A minibinder against a thioesterase domain-containing protein

The surface this binder covers runs from a loop near the target's amino terminus, along a helical stretch, and onto a neighbouring strand. It mixes lysines with exposed aliphatic side chains. The binder has 72 residues. All structures and binding effects here are inferred by computation, not observed.

Target sequence: MLNSKKIPVKMLSQDAFSSWLGIKILEVEKGRCKVAMTVRKEMLNSMNKAHGGISYSLADTAFGFAANTHGKFAVSIETSINHIEALNEGDYLIAESVIEKVGNKLGFNIVEVKRGDELVALFKGVVYRTNKDWE

Starting binder: SLLEAERRAKKIDDDDDAFFAYYQIIQGYIDKGNSKRALYAFNQMLKKTDVDEHARKFIFRQIMEAREAERQ

The predicted pose of the binder on its target:
Amino acid sequence: MLNSKKIPVKMLSQDAFSSWLGIKILEVEKGRCKVAMTVRKEMLNSMNKAHGGISYSLADTAFGFAANTHGKFAVSIETSINHIEALNEGDYLIAESVIEKVGNKLGFNIVEVKRGDELVALFKGVVYRTNKDWE
Amino acid sequence: SLLEAERRAKKIDDDDDAFFAYYQIIQGYIDKGNSKRALYAFNQMLKKTDVDEHARKFIFRQIMEAREAERQ
């Protein structure tokens, strides 16, 4: 049986995209996950700012990890992000996902993406909680 | 300190908590460029906790990549 803190590490170990992004797990608790990454030069758009997909991908990873810490497979059904500040090469980003509400079938998460103490993106997500347990 | 974290991790009874404590210690040693100590902590994690094959291989690969980077 897989415990809640092991699930995000297992998920990352099988996720080449998140590994390529350089996403690292900093903290895990039931319903909460904190991850980090650094913006690299190949992640920049034509204006030399990180593509919006970069902050989204970090937040989405934190969201998926946190949602799955309850031991059941959770599937993302809706996400949204507000981009608040532009991101530069070398920015060290931390995303923290916290489950706001957990019902029988739905989980609601907020993810704050920060550079230092500055909020740079706000992500909201909804998962459908399946009945399938993590092995 | 990472050495103190190692001593605390040895005393953790819960398998899940012990696993994650060792995971953090391993990452900390990798960040400091000390892959030898990271490998030691990895072996302690394997002795004390129940680690799935995918996570084991992933963490081991991270340590070996750090070792290679240190030799350059």

The binder engages mainly through its second helix, helped by a loop and its fourth helix. Each round makes substitutions in the template, the best design so far, and is compared with it. Substituted residues are always the binder's, and the partners they touch are the target's.

We begin on the second helix with Phe19 to Leu, Gln24 to Ser and Asp31 to Glu. Phe19 rests on Lys6 and Val9, Gln24 hydrogen-bonds to the Leu26 backbone, and Asp31 pairs with Lys24. If these were made, binding would probably be badly compromised. No reliable pose emerges, so blame cannot be divided.

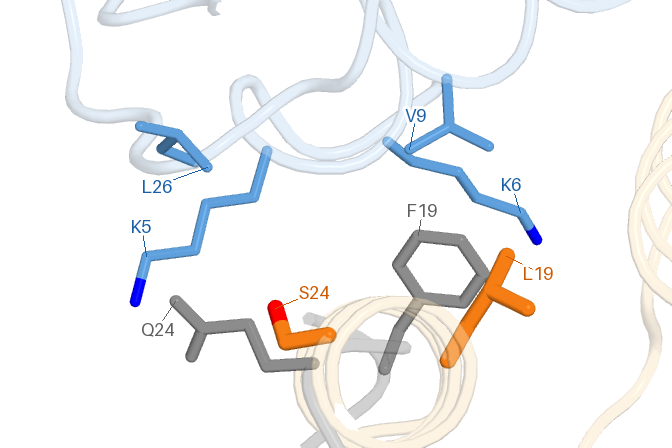
Phe19 to Leu and Gln24 to Ser near target Lys6, Val9 and Leu26, with old side chains gray, new ones orange and target residues blue. Here and below, any dashes link polar atoms that lie close in one sampled model; the text counts only contacts that most of the models share.

Next is Asp16 to Trp, early in the same helix. The aspartate touches Asn3 and Lys5 and hydrogen-bonds to Ser4 and the backbone of Lys5 and Lys6. Due to this substitution, the predicted interaction is severely undermined. The binder's placement becomes uncertain, presumably because a bulky indole cannot accept those hydrogen bonds.

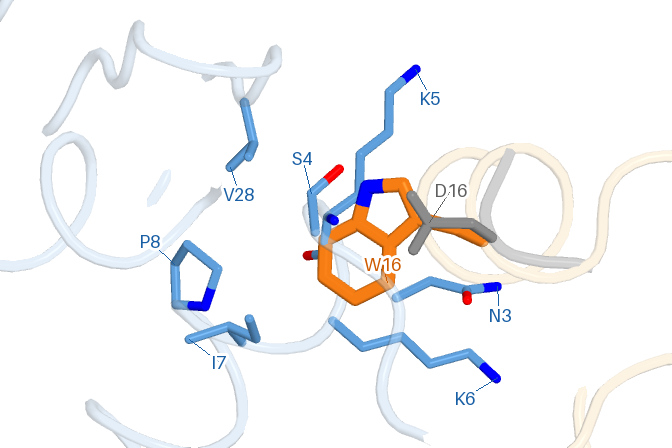
Asp16 to Trp, laid onto the template's pose, beside target Asn3, Ser4, Lys5 and Lys6.

Tyr23, midway along that helix, lies against Val9. In the event of Tyr23 to Leu, affinity will probably decrease sharply. The complex no longer settles convincingly, suggesting that hydrophobicity alone is insufficient here.

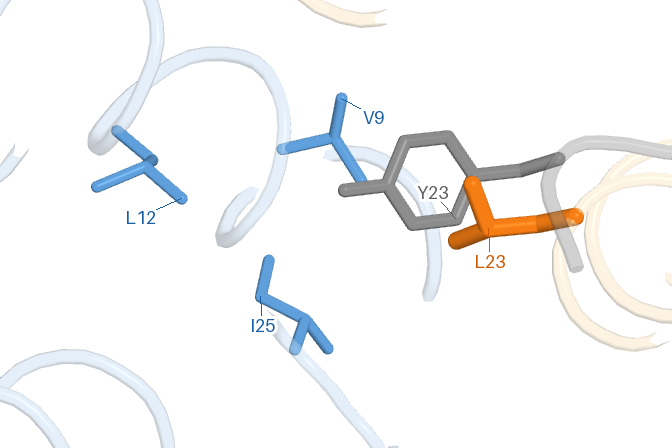
Tyr23 to Leu near target Val9, Leu12 and Ile25.

The following round combines Phe19 to Met, Tyr23 to Arg and Asp50 to Ile. Both rings contact Val9, while Asp50, in the loop, makes a backbone hydrogen bond with Lys6. If you make these substitutions, predicted binding goes down steeply. There is no dependable pose, though stripping both rings from Val9 is a plausible cause.

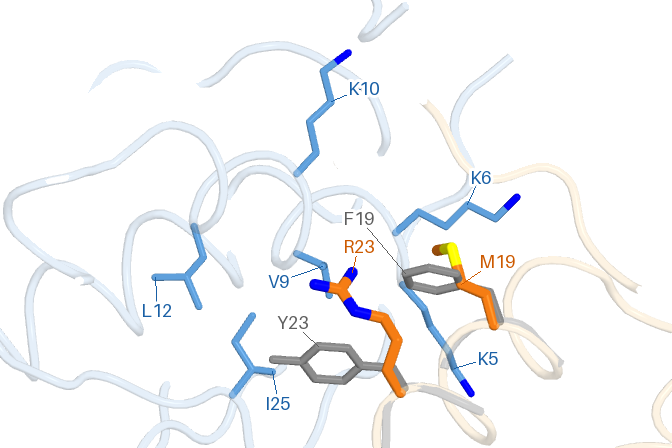
Phe19 to Met and Tyr23 to Arg, laid onto the template's pose, near target Lys6, Val9 and Ile25.

Now come Phe19 to Ile, Phe20 to Lys and Phe58 to Asn. Phe19 covers Lys6 and Val9; Phe20 meets Lys5, Ile25, Glu27 and Val28; and Phe58, on the fourth helix, sits on Leu12 and Ser13. With these installed, the binder is expected to prove far inferior. It finds no clear position, perhaps because so much nonpolar surface goes at once.

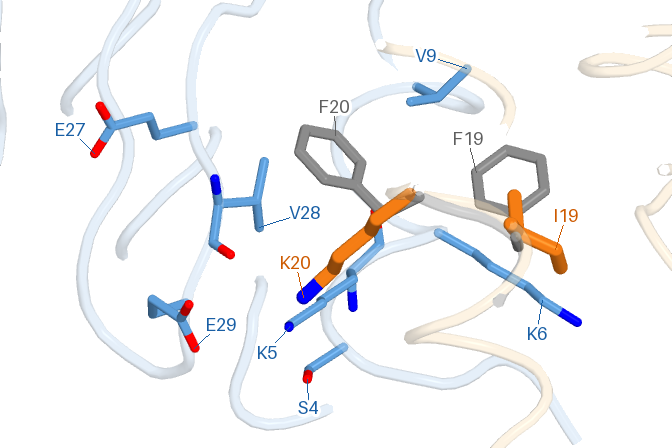
Phe20 to Lys and Phe19 to Ile, laid onto the template's pose, near target Lys5, Val9, Glu27 and Val28.

Tyr23 to Ile again alters the ring beside Val9. After this substitution, the binder shows a large predicted loss in affinity. Its pose is unresolved, as with leucine, so the site probably needs tyrosine's reach, flat face or hydroxyl.

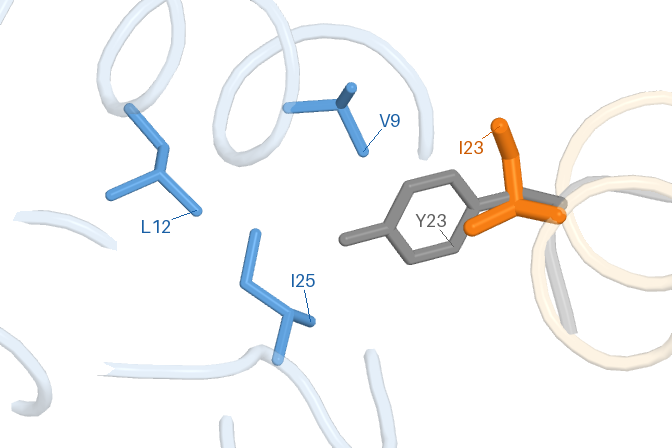
Tyr23 to Ile, laid onto the template's pose, near target Val9, Leu12 and Ile25.

Phe20 to Ile replaces the ring bridging Lys5 and the target's strand. If this were made, binding would probably be heavily compromised. No trustworthy complex forms; a short, branched side chain likely cannot span both.

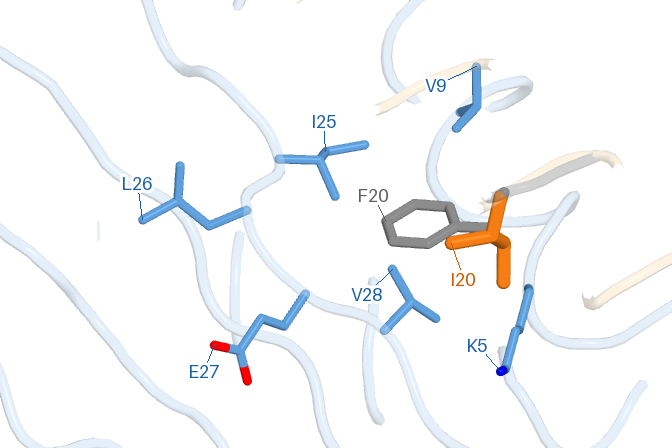
Phe20 to Ile, laid onto the template's pose, among target Lys5, Ile25, Glu27 and Val28.

Tyr23 to Phe arrives with Asp31 to Trp and His54 to Gly. The original residues touch Val9, Lys24 and Gln14, respectively. Due to these substitutions, the modelled interaction is greatly undermined, with no settled pose. Tyrosine's hydroxyl may matter, but the removed acid, or a glycine loosening the fourth helix, could also be responsible.

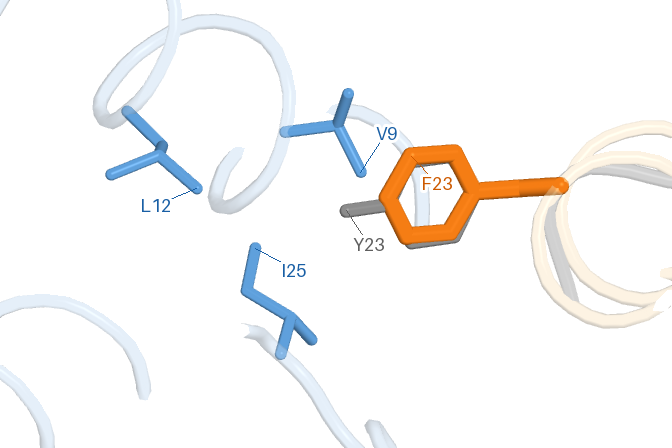
Tyr23 to Phe, laid onto the template's pose, near target Val9, Leu12 and Ile25.

Asp16 to Glu lengthens the acid that hydrogen-bonds to Ser4, Lys5 and Lys6. In this event, affinity will probably increase, and the variant becomes the template. Glu16 hydrogen-bonds to Asn3, Ser4 and the backbone of Ser4 and Lys5, giving up the Lys6 bond. The extra methylene seems to seat the carboxylate better in the target's loop.

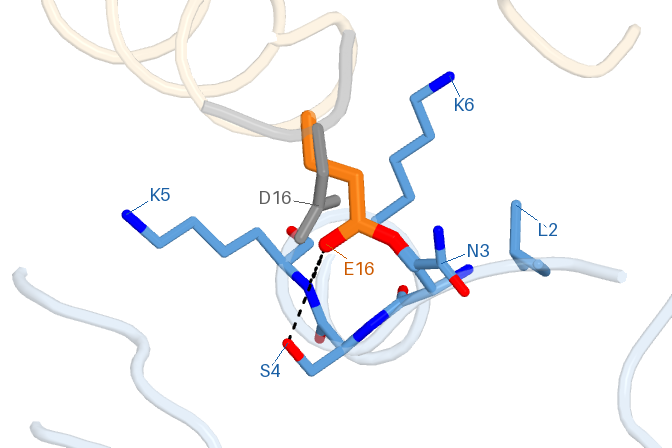
Asp16 to Glu beside target Asn3, Ser4, Lys5 and Lys6.

Then we have Asp17 to Glu, His54 to Ser and Ile59 to Met. Asp17 forms a salt bridge with Lys5; on the fourth helix, His54 leans on Gln14 and Ile59 grazes Val9. If you make these substitutions, predicted binding goes up, and all three join the template. Glu17 now simply lies against Lys5, Ser54 hydrogen-bonds to Ser13, and Met59 has no lasting contact. Tyr23 gains a hydrogen bond to the Ile25 backbone, while Glu16 loses one to Ser4. The new bonds may explain the gain, but no substitution can be credited individually.

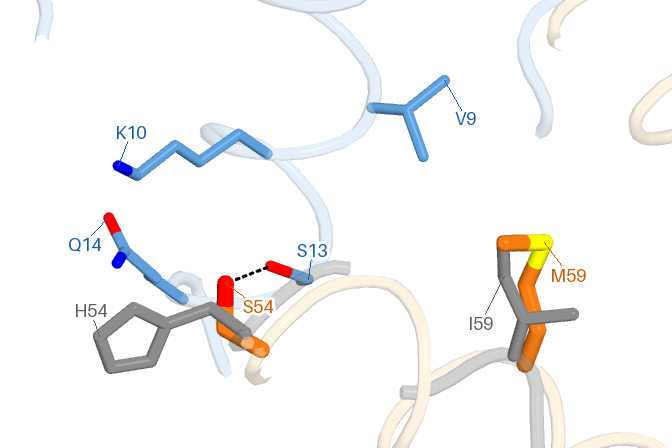
His54 to Ser and Ile59 to Met near target Val9, Ser13 and Gln14.

The next set is Asp15 to Ile, Phe19 to Leu and Phe58 to Tyr. Asp15, on the second helix, pairs with Lys6, Phe19 covers Lys6 and Val9, and Phe58 covers Leu12 and Ser13. With these installed, the binder is predicted to prove much inferior. Leu19 and Tyr58 keep those partners, but Ile15 holds none. Asp50 swaps its backbone bond to Lys6 for a salt bridge, and the binder's Ala55 gains a backbone bond with Ser13. These apparently fail to compensate, perhaps for the missing Asp15 charge.

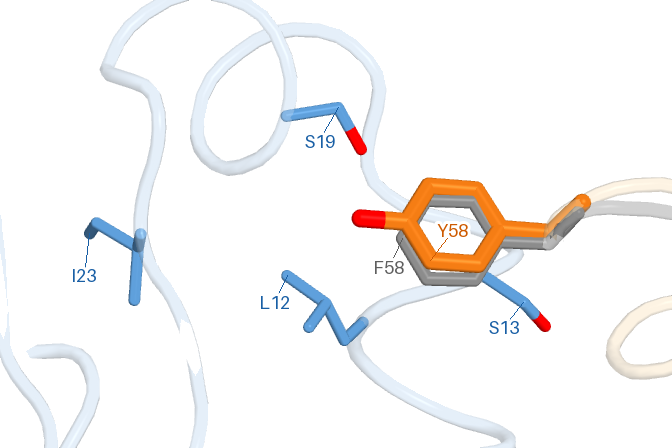
Phe58 to Tyr near target Leu12, Ser13, Ser19 and Ile23.

Glu17 to Ala, Asp31 to Leu and Asp50 to Asn change residues touching Lys5, Lys24 and Lys6, respectively. After these substitutions, the binder shows a large computed loss in affinity. It cannot be placed with confidence, plausibly because three negative charges vanish opposite a lysine-rich surface.

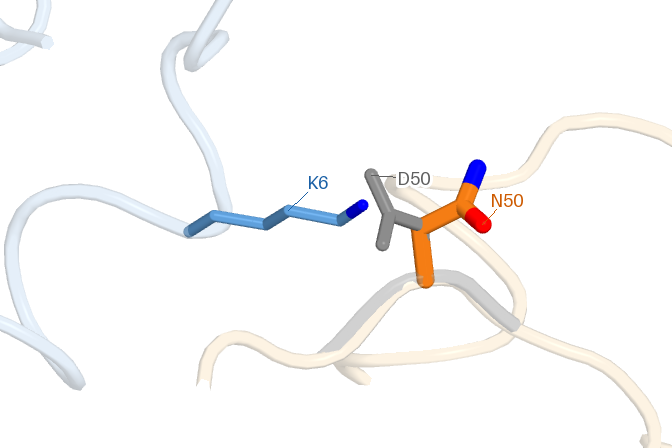
Asp50 to Asn, laid onto the template's pose, beside target Lys6.

Asp15 to Trp changes only the salt-bridge partner of Lys6. If it were made, binding would probably be severely compromised. The pose becomes unreliable, which could reflect lost charge, added bulk or both.

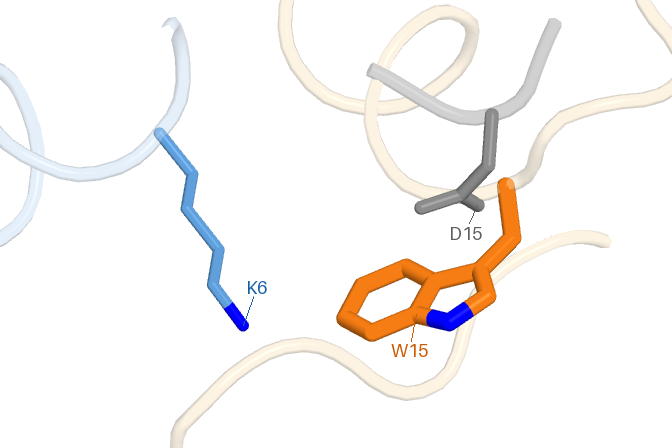
Asp15 to Trp beside target Lys6.

Asp15 to Met is combined with Glu17 to Asp and Asp50 to Ile. Asp15 and Asp50 engage Lys6, and Glu17 rests on Lys5. Due to these substitutions, the predicted interaction is strongly undermined. Asp17 recovers the Lys5 salt bridge and Ile50 keeps the backbone bond, but Met15 makes no stable contact. Every Asp15 replacement tried accompanies a large loss, suggesting that Lys6 needs its acidic partner.

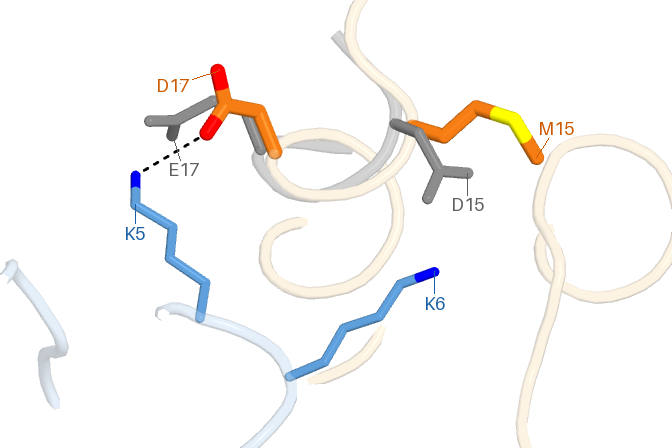
Glu17 to Asp and Asp15 to Met beside target Lys5 and Lys6.

Gln44 to Arg alters a third-helix residue with no persistent target contact. In this event, affinity will probably stay about where it is, and the template is retained. The arginine also stays clear of the target, which likely explains the indifference.

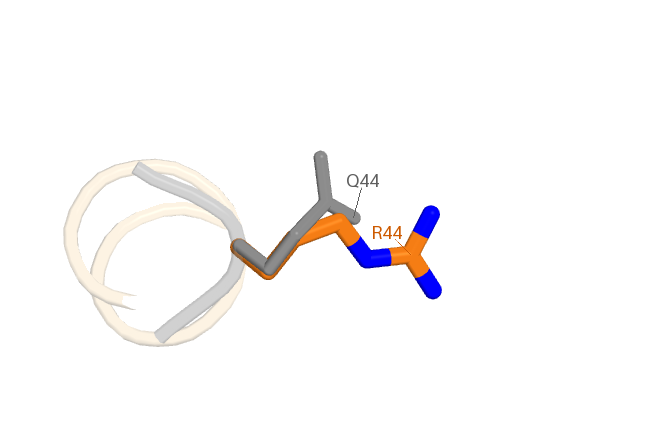
Gln44 to Arg, with no target residue near enough to draw.

Glu16 to Gln comes with Tyr23 to Leu and Asp31 to Glu. Glu16 bonds to the Ser4 and Lys5 backbone, Tyr23 engages Val9 and Ile25, and Asp31 pairs with Lys24. If you make these substitutions, predicted binding goes down sharply, leaving no credible pose. Leu23 was damaging by itself earlier, so this says little about the other two.

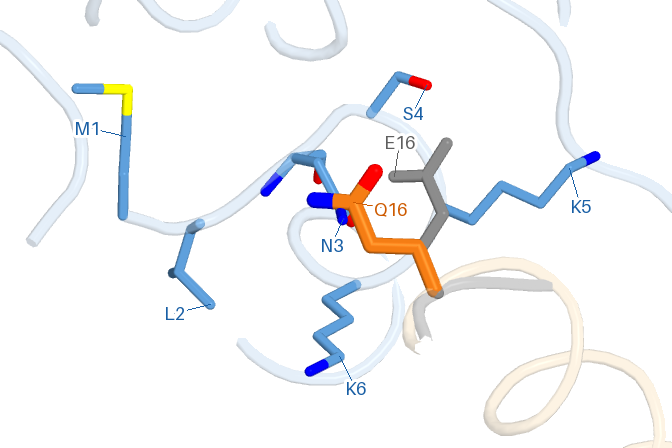
Glu16 to Gln, laid onto the template's pose, beside target Asn3, Ser4, Lys5 and Lys6.

Glu16 to Leu replaces the acid that bonds to that backbone and touches Asn3 and Lys6. With leucine installed, the binder is expected to prove far inferior. Its position is again uncertain; like tryptophan, leucine offers no acceptor for the backbone amides, the likely problem.

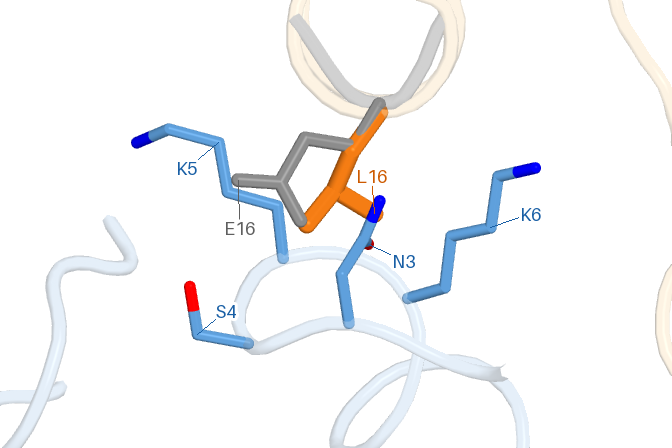
Glu16 to Leu, laid onto the template's pose, beside target Asn3, Ser4, Lys5 and Lys6.

The best design carries Asp16 to Glu, Asp17 to Glu, His54 to Ser and Ile59 to Met. It is confidently posed and predicted to bind far better than the starting binder.

Final binder: SLLEAERRAKKIDDDEEAFFAYYQIIQGYIDKGNSKRALYAFNQMLKKTDVDESARKFMFRQIMEAREAERQ

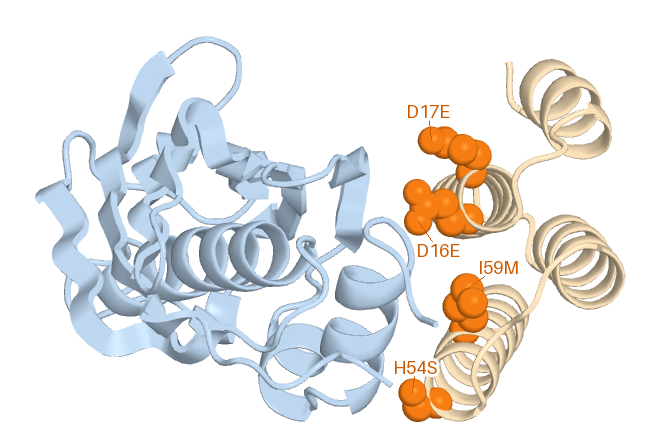
The final complex, with the target pale blue, the binder pale orange and side chains differing from the start as orange spheres.

Against this target, the predictions favor an aromatic centre bordered by acids. The best evidence supports binder Phe20 spanning Lys5 and the strand, Tyr23 against Val9 and Ile25, an acid at 15 for Lys6, and glutamate over aspartate at 16 for the loop backbone. Phe19 on Val9, Phe58 on Leu12, Gln24 at the Leu26 backbone, Asp31 opposite Lys24 and Asp50 by Lys6 look worth keeping, though they were changed only in combination. Glu17, Ser54 and Met59 are supported only as a group. Avoid branched aliphatic replacements for the rings at 20 and 23, and hydrophobic replacements for the acids at 15 and 16.